# Reshaping a nanobody against a Lokiarchaeota NikR domain

A surface that mixes hydrophobic side chains with amides, acids and exposed backbone poses a chemical problem: a binder must cover the greasy parts without stranding the polar groups beside them. This site, on the NikR nickel-binding C-terminal domain-containing protein from a Candidatus Lokiarchaeota archaeon, spread that mixture mainly across a helix and a neighbouring loop.

Target sequence: MTAEEVEDAASYEISNNLVPVSKKILGNMIIVAPQENGVLKKLNKIETEFKQQIISKNQMYNPKSISIFLVFEGSIQELQEIVVEINSIKEIKNFRYLIIN

Starting nanobody (VHH): QVQLQESGGGLVQPGGSLRLSCAASGLTGIIIDESWYRQAPGKERELVATTYVALGLTQYADSVKGRFTISRDNAKNTVSLQMNSLKPEDTAVYYCNLLEVRRGKKKEYWGQGTQVTVSS

Here is the predicted structure of the unmutated complex.
Amino acid sequence: MTAEEVEDAASYEISNNLVPVSKKILGNMIIVAPQENGVLKKLNKIETEFKQQIISKNQMYNPKSISIFLVFEGSIQELQEIVVEINSIKEIKNFRYLIIN
Amino acid sequence: QVQLQESGGGLVQPGGSLRLSCAASGLTGIIIDESWYRQAPGKERELVATTYVALGLTQYADSVKGRFTISRDNAKNTVSLQMNSLKPEDTAVYYCNLLEVRRGKKKEYWGQGTQVTVSS
Repeated sequence: MTAEEVEDAASYEISNNLVPVSKKILGNMIIVAPQENGVLKKLNKIETEFKQQIISKNQMYNPKSISIFLVFEGSIQELQEIVVEINSIKEIKNFRYLIIN
Repeated sequence: QVQLQESGGGLVQPGGSLRLSCAASGLTGIIIDESWYRQAPGKERELVATTYVALGLTQYADSVKGRFTISRDNAKNTVSLQMNSLKPEDTAVYYCNLLEVRRGKKKEYWGQGTQVTVSS
């Protein structure tokens, strides 16, 4: 499967019933980023923007990086918005999330 | 201004297939939802399929699950609906819908619709 085929396969997934607009989605998020002031300011701005949807945050410092663990609760549209904003930070080393409900 | 151009509708026999396409132009923000809706005569418009673009996740109405497949060509900003094993109850005008986010503001756009008729 090529990179484009993998991307297309993900978008072609057959899923369950339609998600109602009011349904709250629970998600776990892990962000690994360098300990640089510019990156940390961008992350803090996102966290402030979504403070109502971030119900838990934990973080760990490593010599060259920070790992941030978030529990997110919000609409599927709000989840998409935070995912887009985190992905816009080019310096992020790794970002993963999982819908848990 | 965002414009949605739909194509691929037509007349088809039961059990047949059609592929609808919706091309988006004039985007200034980020697409987060692309959906197909349909409206049969005398009925309310109903959601058929959605792709949650940032998540790479798709969802379908129960009535079309397993028969319809939504897909997206990111390079062309085109969303498609492959409709297989068509039934007379699939007869409707099909509408493309797009949700765009720009500077924290959401805007919703609709296509003009394309007729799908499933009849002997």

All structures, and all gains and losses in binding, were computed estimates rather than measurements. Numbering runs sequentially along each chain and follows no antibody scheme.

In the starting model, the nanobody's CDR1 and CDR2 loops gathered around target Q80 on the helix, while binder L47, Q59 and K65 met the target loop from N16 to V19. Each trial mutated the working design, meaning the best nanobody so far, and was compared with it.

## Trial 1

Changing A to P at position 54 and K to R at position 106 had an unfavorable predicted effect on binding. In CDR2, A54 had hydrogen-bonded to target Q80 through its backbone. Proline, which has no backbone NH, lost that bond while touching target Q80 and V84.

In CDR3, R106 kept the salt bridge to target E81 and added another to E78, and the pose shifted, bringing binder V101 against E81. The lost hydrogen bond may have outweighed these gains, but neither mutation was tested alone. Both were discarded.

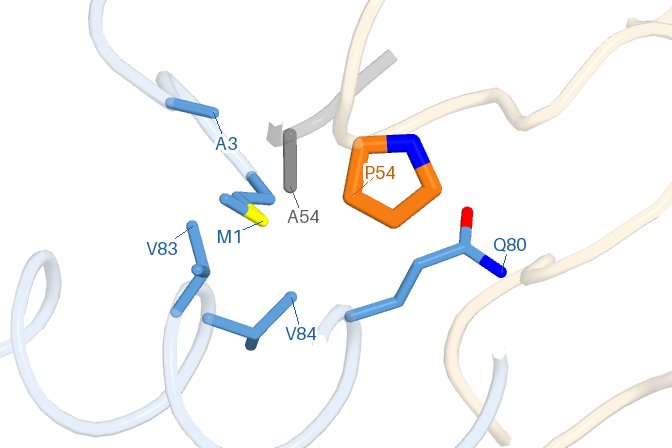
A to P at position 54 near target Q80, V83 and V84, with the old side chain gray, the new one orange and target residues blue. Only one of the repeated predictions is pictured each time, with dashes for its possible hydrogen bonds; the discussion ignores those that don't recur across predictions.

## Trial 2

Engineered into the working design, I to M at position 30 loosened predicted binding. This CDR1 isoleucine had rested against target V84, whereas the methionine variant could not be placed reliably. A compact, branched side chain may suit that spot better than a long, flexible one.

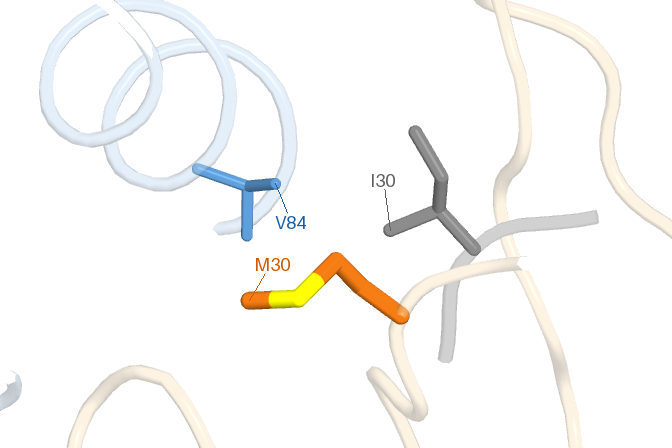
I to M at position 30, beside target V84.

## Trial 3

With Y to I at position 52 and T to V at position 58, the nanobody was predicted to bind far more weakly than the working design. In CDR2, Y52 had lain against target I76 and Q80, while T58 only grazed target S11 and I14. No dependable pose emerged. Position 52 had more contact to lose, although the pair left the blame unresolved.

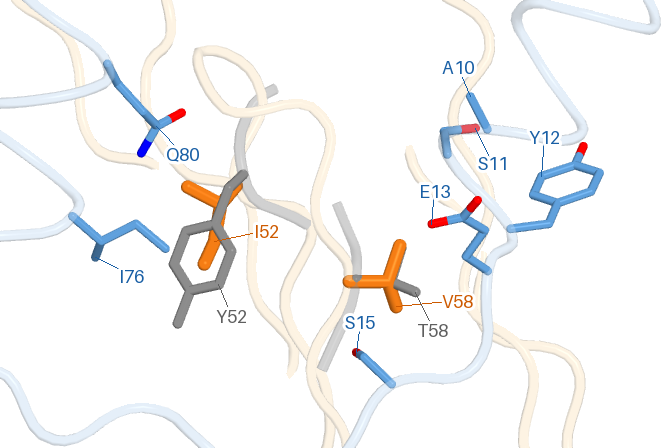
Y to I at position 52 and T to V at position 58, overlaid on the earlier pose near target S11, I76 and Q80.

## Trial 4

Against the target, the variant with Y to D at position 52 was computed to perform far worse. The ring that had met target I76 and Q80 was gone, and the binding geometry became uncertain. Aspartate was probably too short to replace it, and its negative charge may have been unwelcome near a hydrophobic patch on an acidic helix.

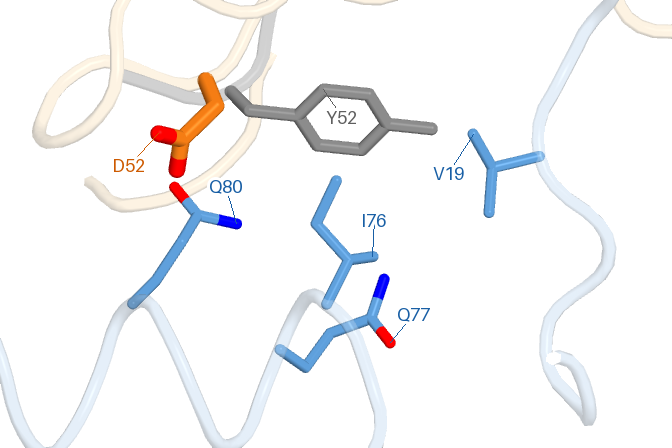
Y to D at position 52, overlaid on the earlier pose near target V19, I76, Q77 and Q80.

## Trial 5

The variant with L to W at position 55 was expected to bind much more weakly than the working design. L55, in CDR2, had nestled among target I76, L79, Q80 and Y97. Tryptophan gave no trustworthy placement, suggesting that its bulky rings did not fit this largely hydrophobic niche.

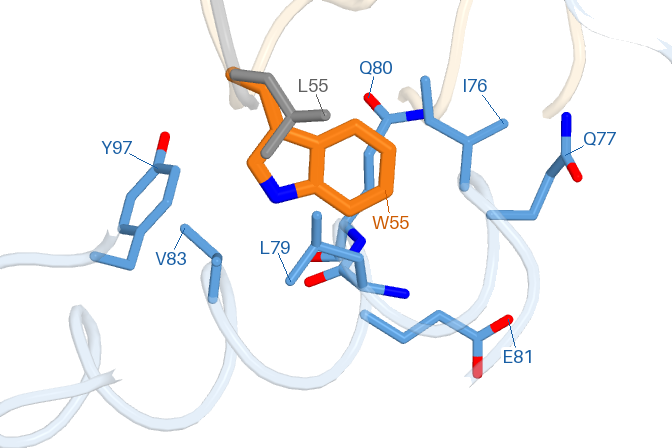
L to W at position 55, overlaid on the earlier pose among target I76, L79, Q80 and Y97.

## Trial 6

Together, Y to A at position 52 and Q to Y at position 59 had a strongly unfavorable effect on modelled binding. Q59, in CDR2, had hydrogen-bonded to the backbone of target N17 and V19 and leaned on L18 and V19. Tyrosine removed that amide, while alanine stripped away the ring facing target I76 and Q80. With no reliable pose, either loss could have been responsible.

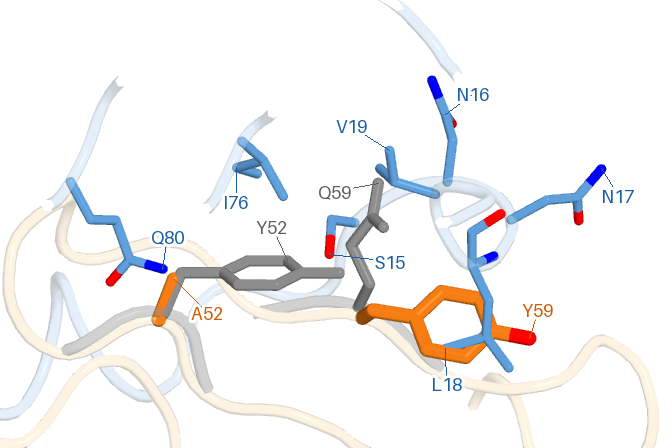
Q to Y at position 59 and Y to A at position 52, overlaid on the earlier pose near target N17, L18, V19, I76 and Q80.

## Trial 7

Introducing L to M at position 55 sharply loosened predicted binding. Leucine's contacts with target I76, L79, Q80 and Y97 gave way to an unresolved arrangement. Because methionine is also hydrophobic and similar in size, this niche seemed to depend on leucine's branched shape.

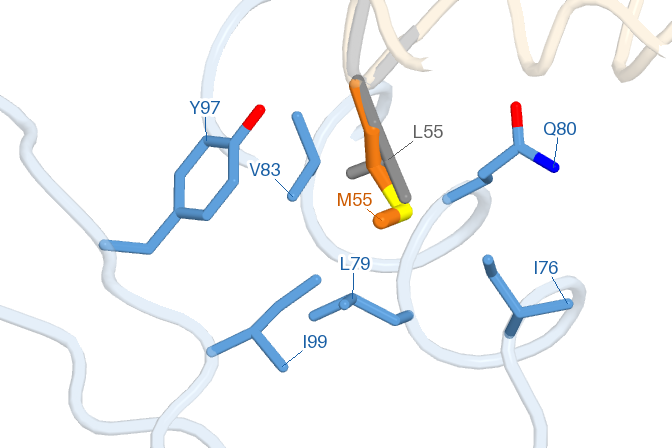
L to M at position 55, overlaid on the earlier pose among target I76, L79, Q80 and Y97.

## Trial 8

This trial combined Y to R at position 52 with L to M at position 55. The resulting binder was predicted to bind far more weakly. Both original residues had touched target I76 and Q80, and their replacements could not be positioned with confidence. Methionine alone had already caused a large loss, so the result said little about arginine.

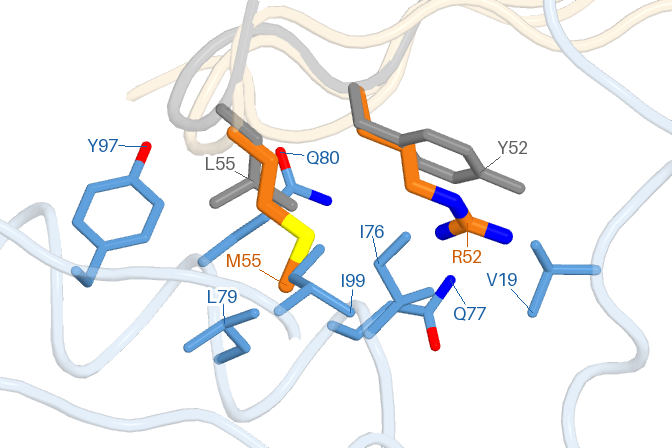
L to M at position 55 and Y to R at position 52, overlaid on the earlier pose near target V19, I76, Q80 and Y97.

## Trial 9

The variant with Y to M at position 52 and Q to F at position 59 performed far worse in the calculations and yielded no credible pose. Phenylalanine's side chain could not reproduce glutamine's hydrogen bonds to the target loop. That offered a plausible cause, but replacing the tyrosine beside target I76 and Q80 might also have contributed.

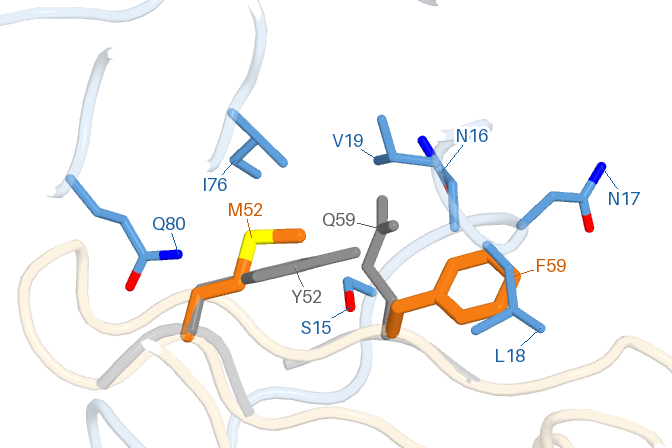
Q to F at position 59 and Y to M at position 52, overlaid on the earlier pose near target N17, L18, V19, I76 and Q80.

## Trial 10

With A to P at position 54 and T to I at position 58, much weaker binding was expected. A54 had made a backbone hydrogen bond to target Q80, whereas T58 had only brushed target S11 and I14. Proline was therefore the likelier culprit, though the pose was too uncertain to show it. The starting nanobody remained the working design.

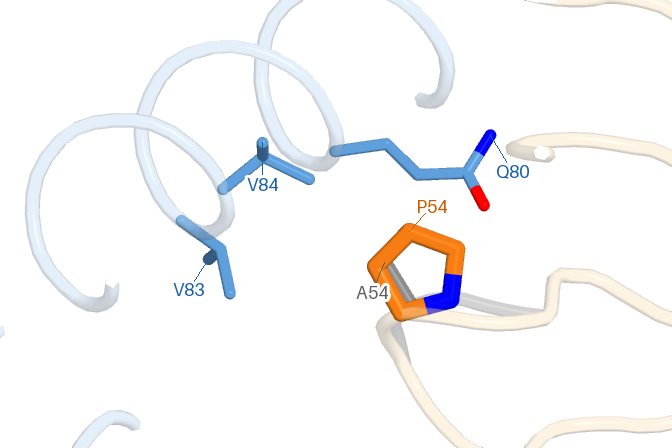
A to P at position 54, near target Q80, V83 and V84.

## Trial 11

On its own, Y to R at position 52 had a strongly favorable predicted effect on binding, and this variant became the working design. Arginine retained contact with target I76 and Q80 as the pose shifted. Binder L57 now met target I14, binder Q59 reached target N16, and framework Y60 formed a backbone-to-backbone hydrogen bond with N16.

Arginine's long hydrocarbon stem could plausibly stand in for the ring, with its positive tip suiting the acidic surroundings. The new contacts arose elsewhere, suggesting that repositioning supplied much of the benefit. In trial 8, the accompanying methionine had masked this gain.

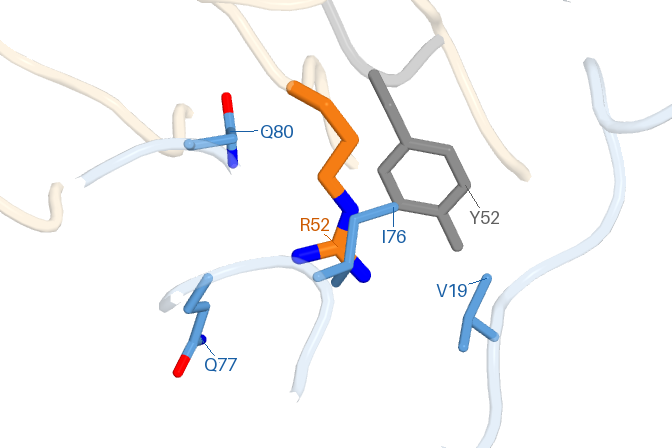
Y to R at position 52, near target V19, I76, Q77 and Q80.

## Trial 12

Engineered into the working design, I to T at position 30 and V to Y at position 101 tightened predicted binding, and both were carried forward. Threonine, branched like isoleucine, preserved the contact with target V84. In CDR3, V101 had scarcely reached target E81, but Y101 lay against E81, V84 and E85 and hydrogen-bonded to E49 and E85. Binder R52 also gained a hydrogen bond to the backbone of target V19.

Tyrosine's broad ring and polar hydroxyl offered the likelier explanation, although neither mutation was isolated.

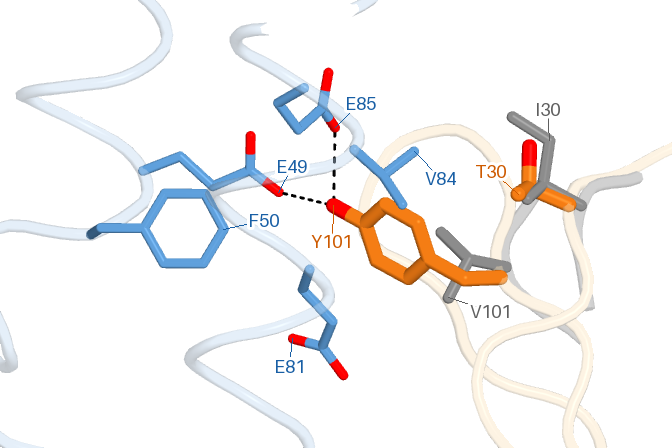
V to Y at position 101 and I to T at position 30, near target E49, E81, V84 and E85.

## Trial 13

With I to T at position 32, the binder was predicted to bind more weakly than the working design. I32, in CDR1, had pressed against target Q80 and hydrogen-bonded to it through its backbone, while threonine made only glancing contact. Packing was also lost between binder Q59 and target V19, and between binder K106 and target E81. Isoleucine's bulk apparently helped seat the interface, and it was retained.

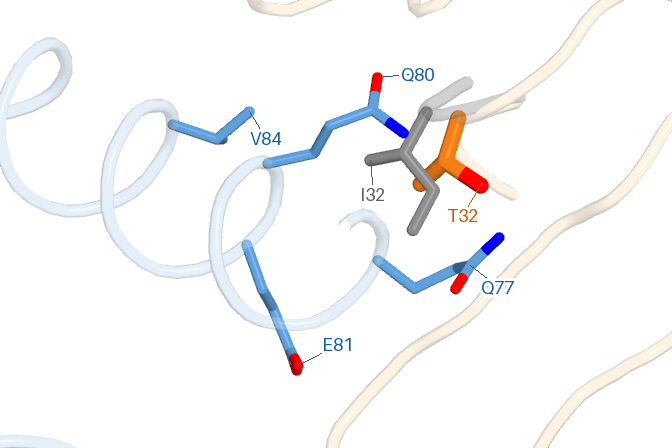
I to T at position 32, near target Q77, Q80, E81 and V84.

## Trial 14

Against the target, the variant with D to N at position 33 was computed to perform worse and was set aside. This CDR1 residue still hydrogen-bonded to target Q77 and Q80, but the pose moved. Binder R52 exchanged its bond to the target V19 backbone for one to N17, and binder I32 and Q59 lost packing against target Q80 and N17, respectively.

New contacts from binder K106 and K107 to target V6 and E5 did not compensate. The unchanged local bonds did not explain the loss, though aspartate's charge may have helped maintain the pose.

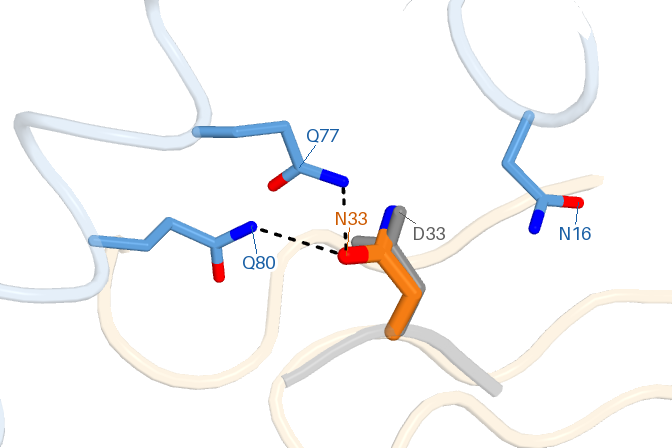
D to N at position 33, with the old binder overlaid on the new pose near target N16, Q77 and Q80.

## Trial 15

Tried again in the updated working design, A to P at position 54 with T to I at position 58 was expected to weaken binding. Proline touched target Q80 and V84 but gave up the backbone bond to Q80. I58 only skimmed target S15 and N16, much as threonine had skimmed N16.

Hydrogen bonds also vanished from binder I32, D33 and R52 to target Q80, Q77 and V19, respectively, suggesting a disturbance that spread through the polar network. Neither mutation was kept.

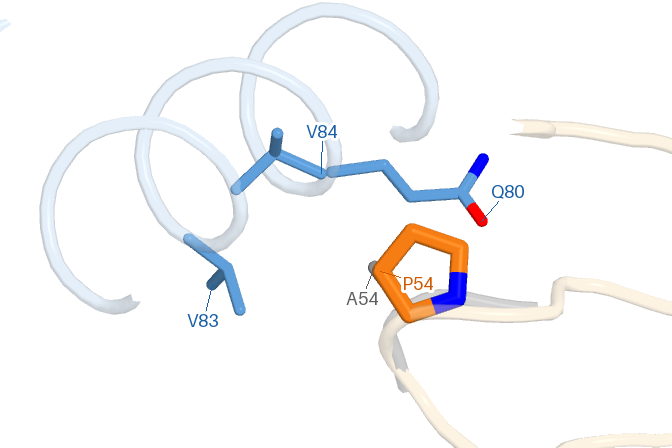
A to P at position 54, beside target Q80, V83 and V84.

## Trial 16

Pairing T to I at position 58 with K to S at position 106 had an unfavorable predicted effect on binding. Serine hydrogen-bonded to target E81 but surrendered lysine's salt bridge and packing there, while I58 remained peripheral. Binder L55 gained contact with target V83, yet binder I32, D33 and R52 lost the same bonds as in trial 15. That recurrence pointed toward the shared I58, although the missing charge could also have mattered.

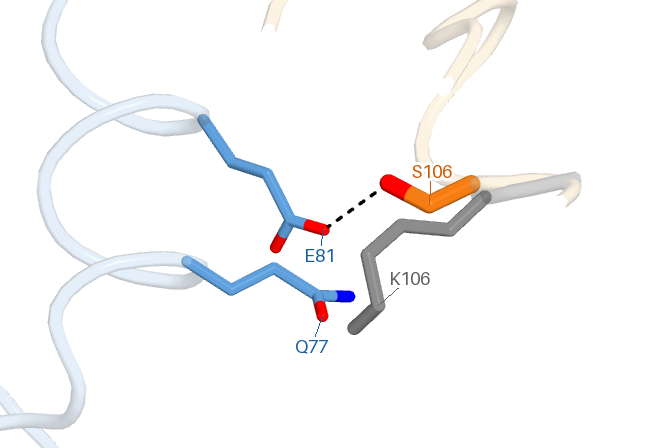
K to S at position 106, near target Q77 and E81.

## The final design and what this target wants

The best design came from trial 12 and carried I to T at position 30, Y to R at position 52 and V to Y at position 101. It was predicted to bind far better than the start, with moderate confidence in the modelled interface.

Final sequence: QVQLQESGGGLVQPGGSLRLSCAASGLTGTIIDESWYRQAPGKERELVATTRVALGLTQYADSVKGRFTISRDNAKNTVSLQMNSLKPEDTAVYYCNLLEYRRGKKKEYWGQGTQVTVSS

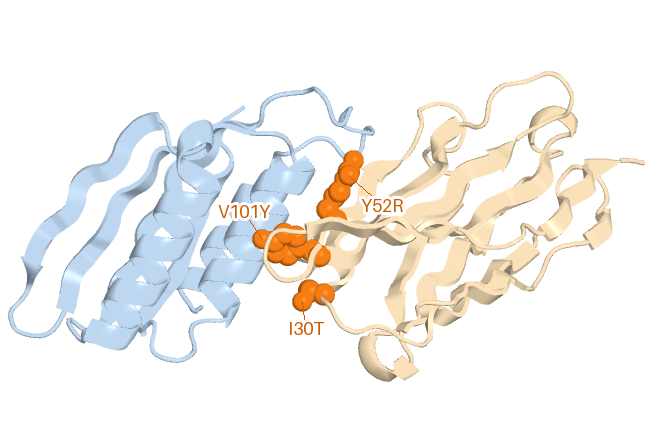
The whole final complex, with the target pale blue, the binder pale orange and side chains that differ from the start as orange spheres.

The predictions favored a binder that surrounded target Q80 while also holding the N16 to V19 loop. At the helix, this meant a bulky hydrophobic I32, an acidic D33, a closely fitting L55, and backbone hydrogen bonds from binder positions 32, 53 and 54. A long, positive R52, the only mutation shown to help by itself, linked target I76 to the loop, where binder Q59 and the Y60 backbone supplied further hydrogen bonds.

Toward the target's glutamates, the favored binder offered a hydrogen-bonding aromatic at 101 and a positive charge at 106, with a compact, branched residue at 30 beside target V84. The predictions argued against methionine at 30 or 55, tryptophan at 55, aspartate at 52, threonine at 32 and asparagine at 33. Proline at 54, hydrophobic replacements at 52 or 58, aromatics at 59 and replacements of K106 also fared poorly, although they were tested only in pairs.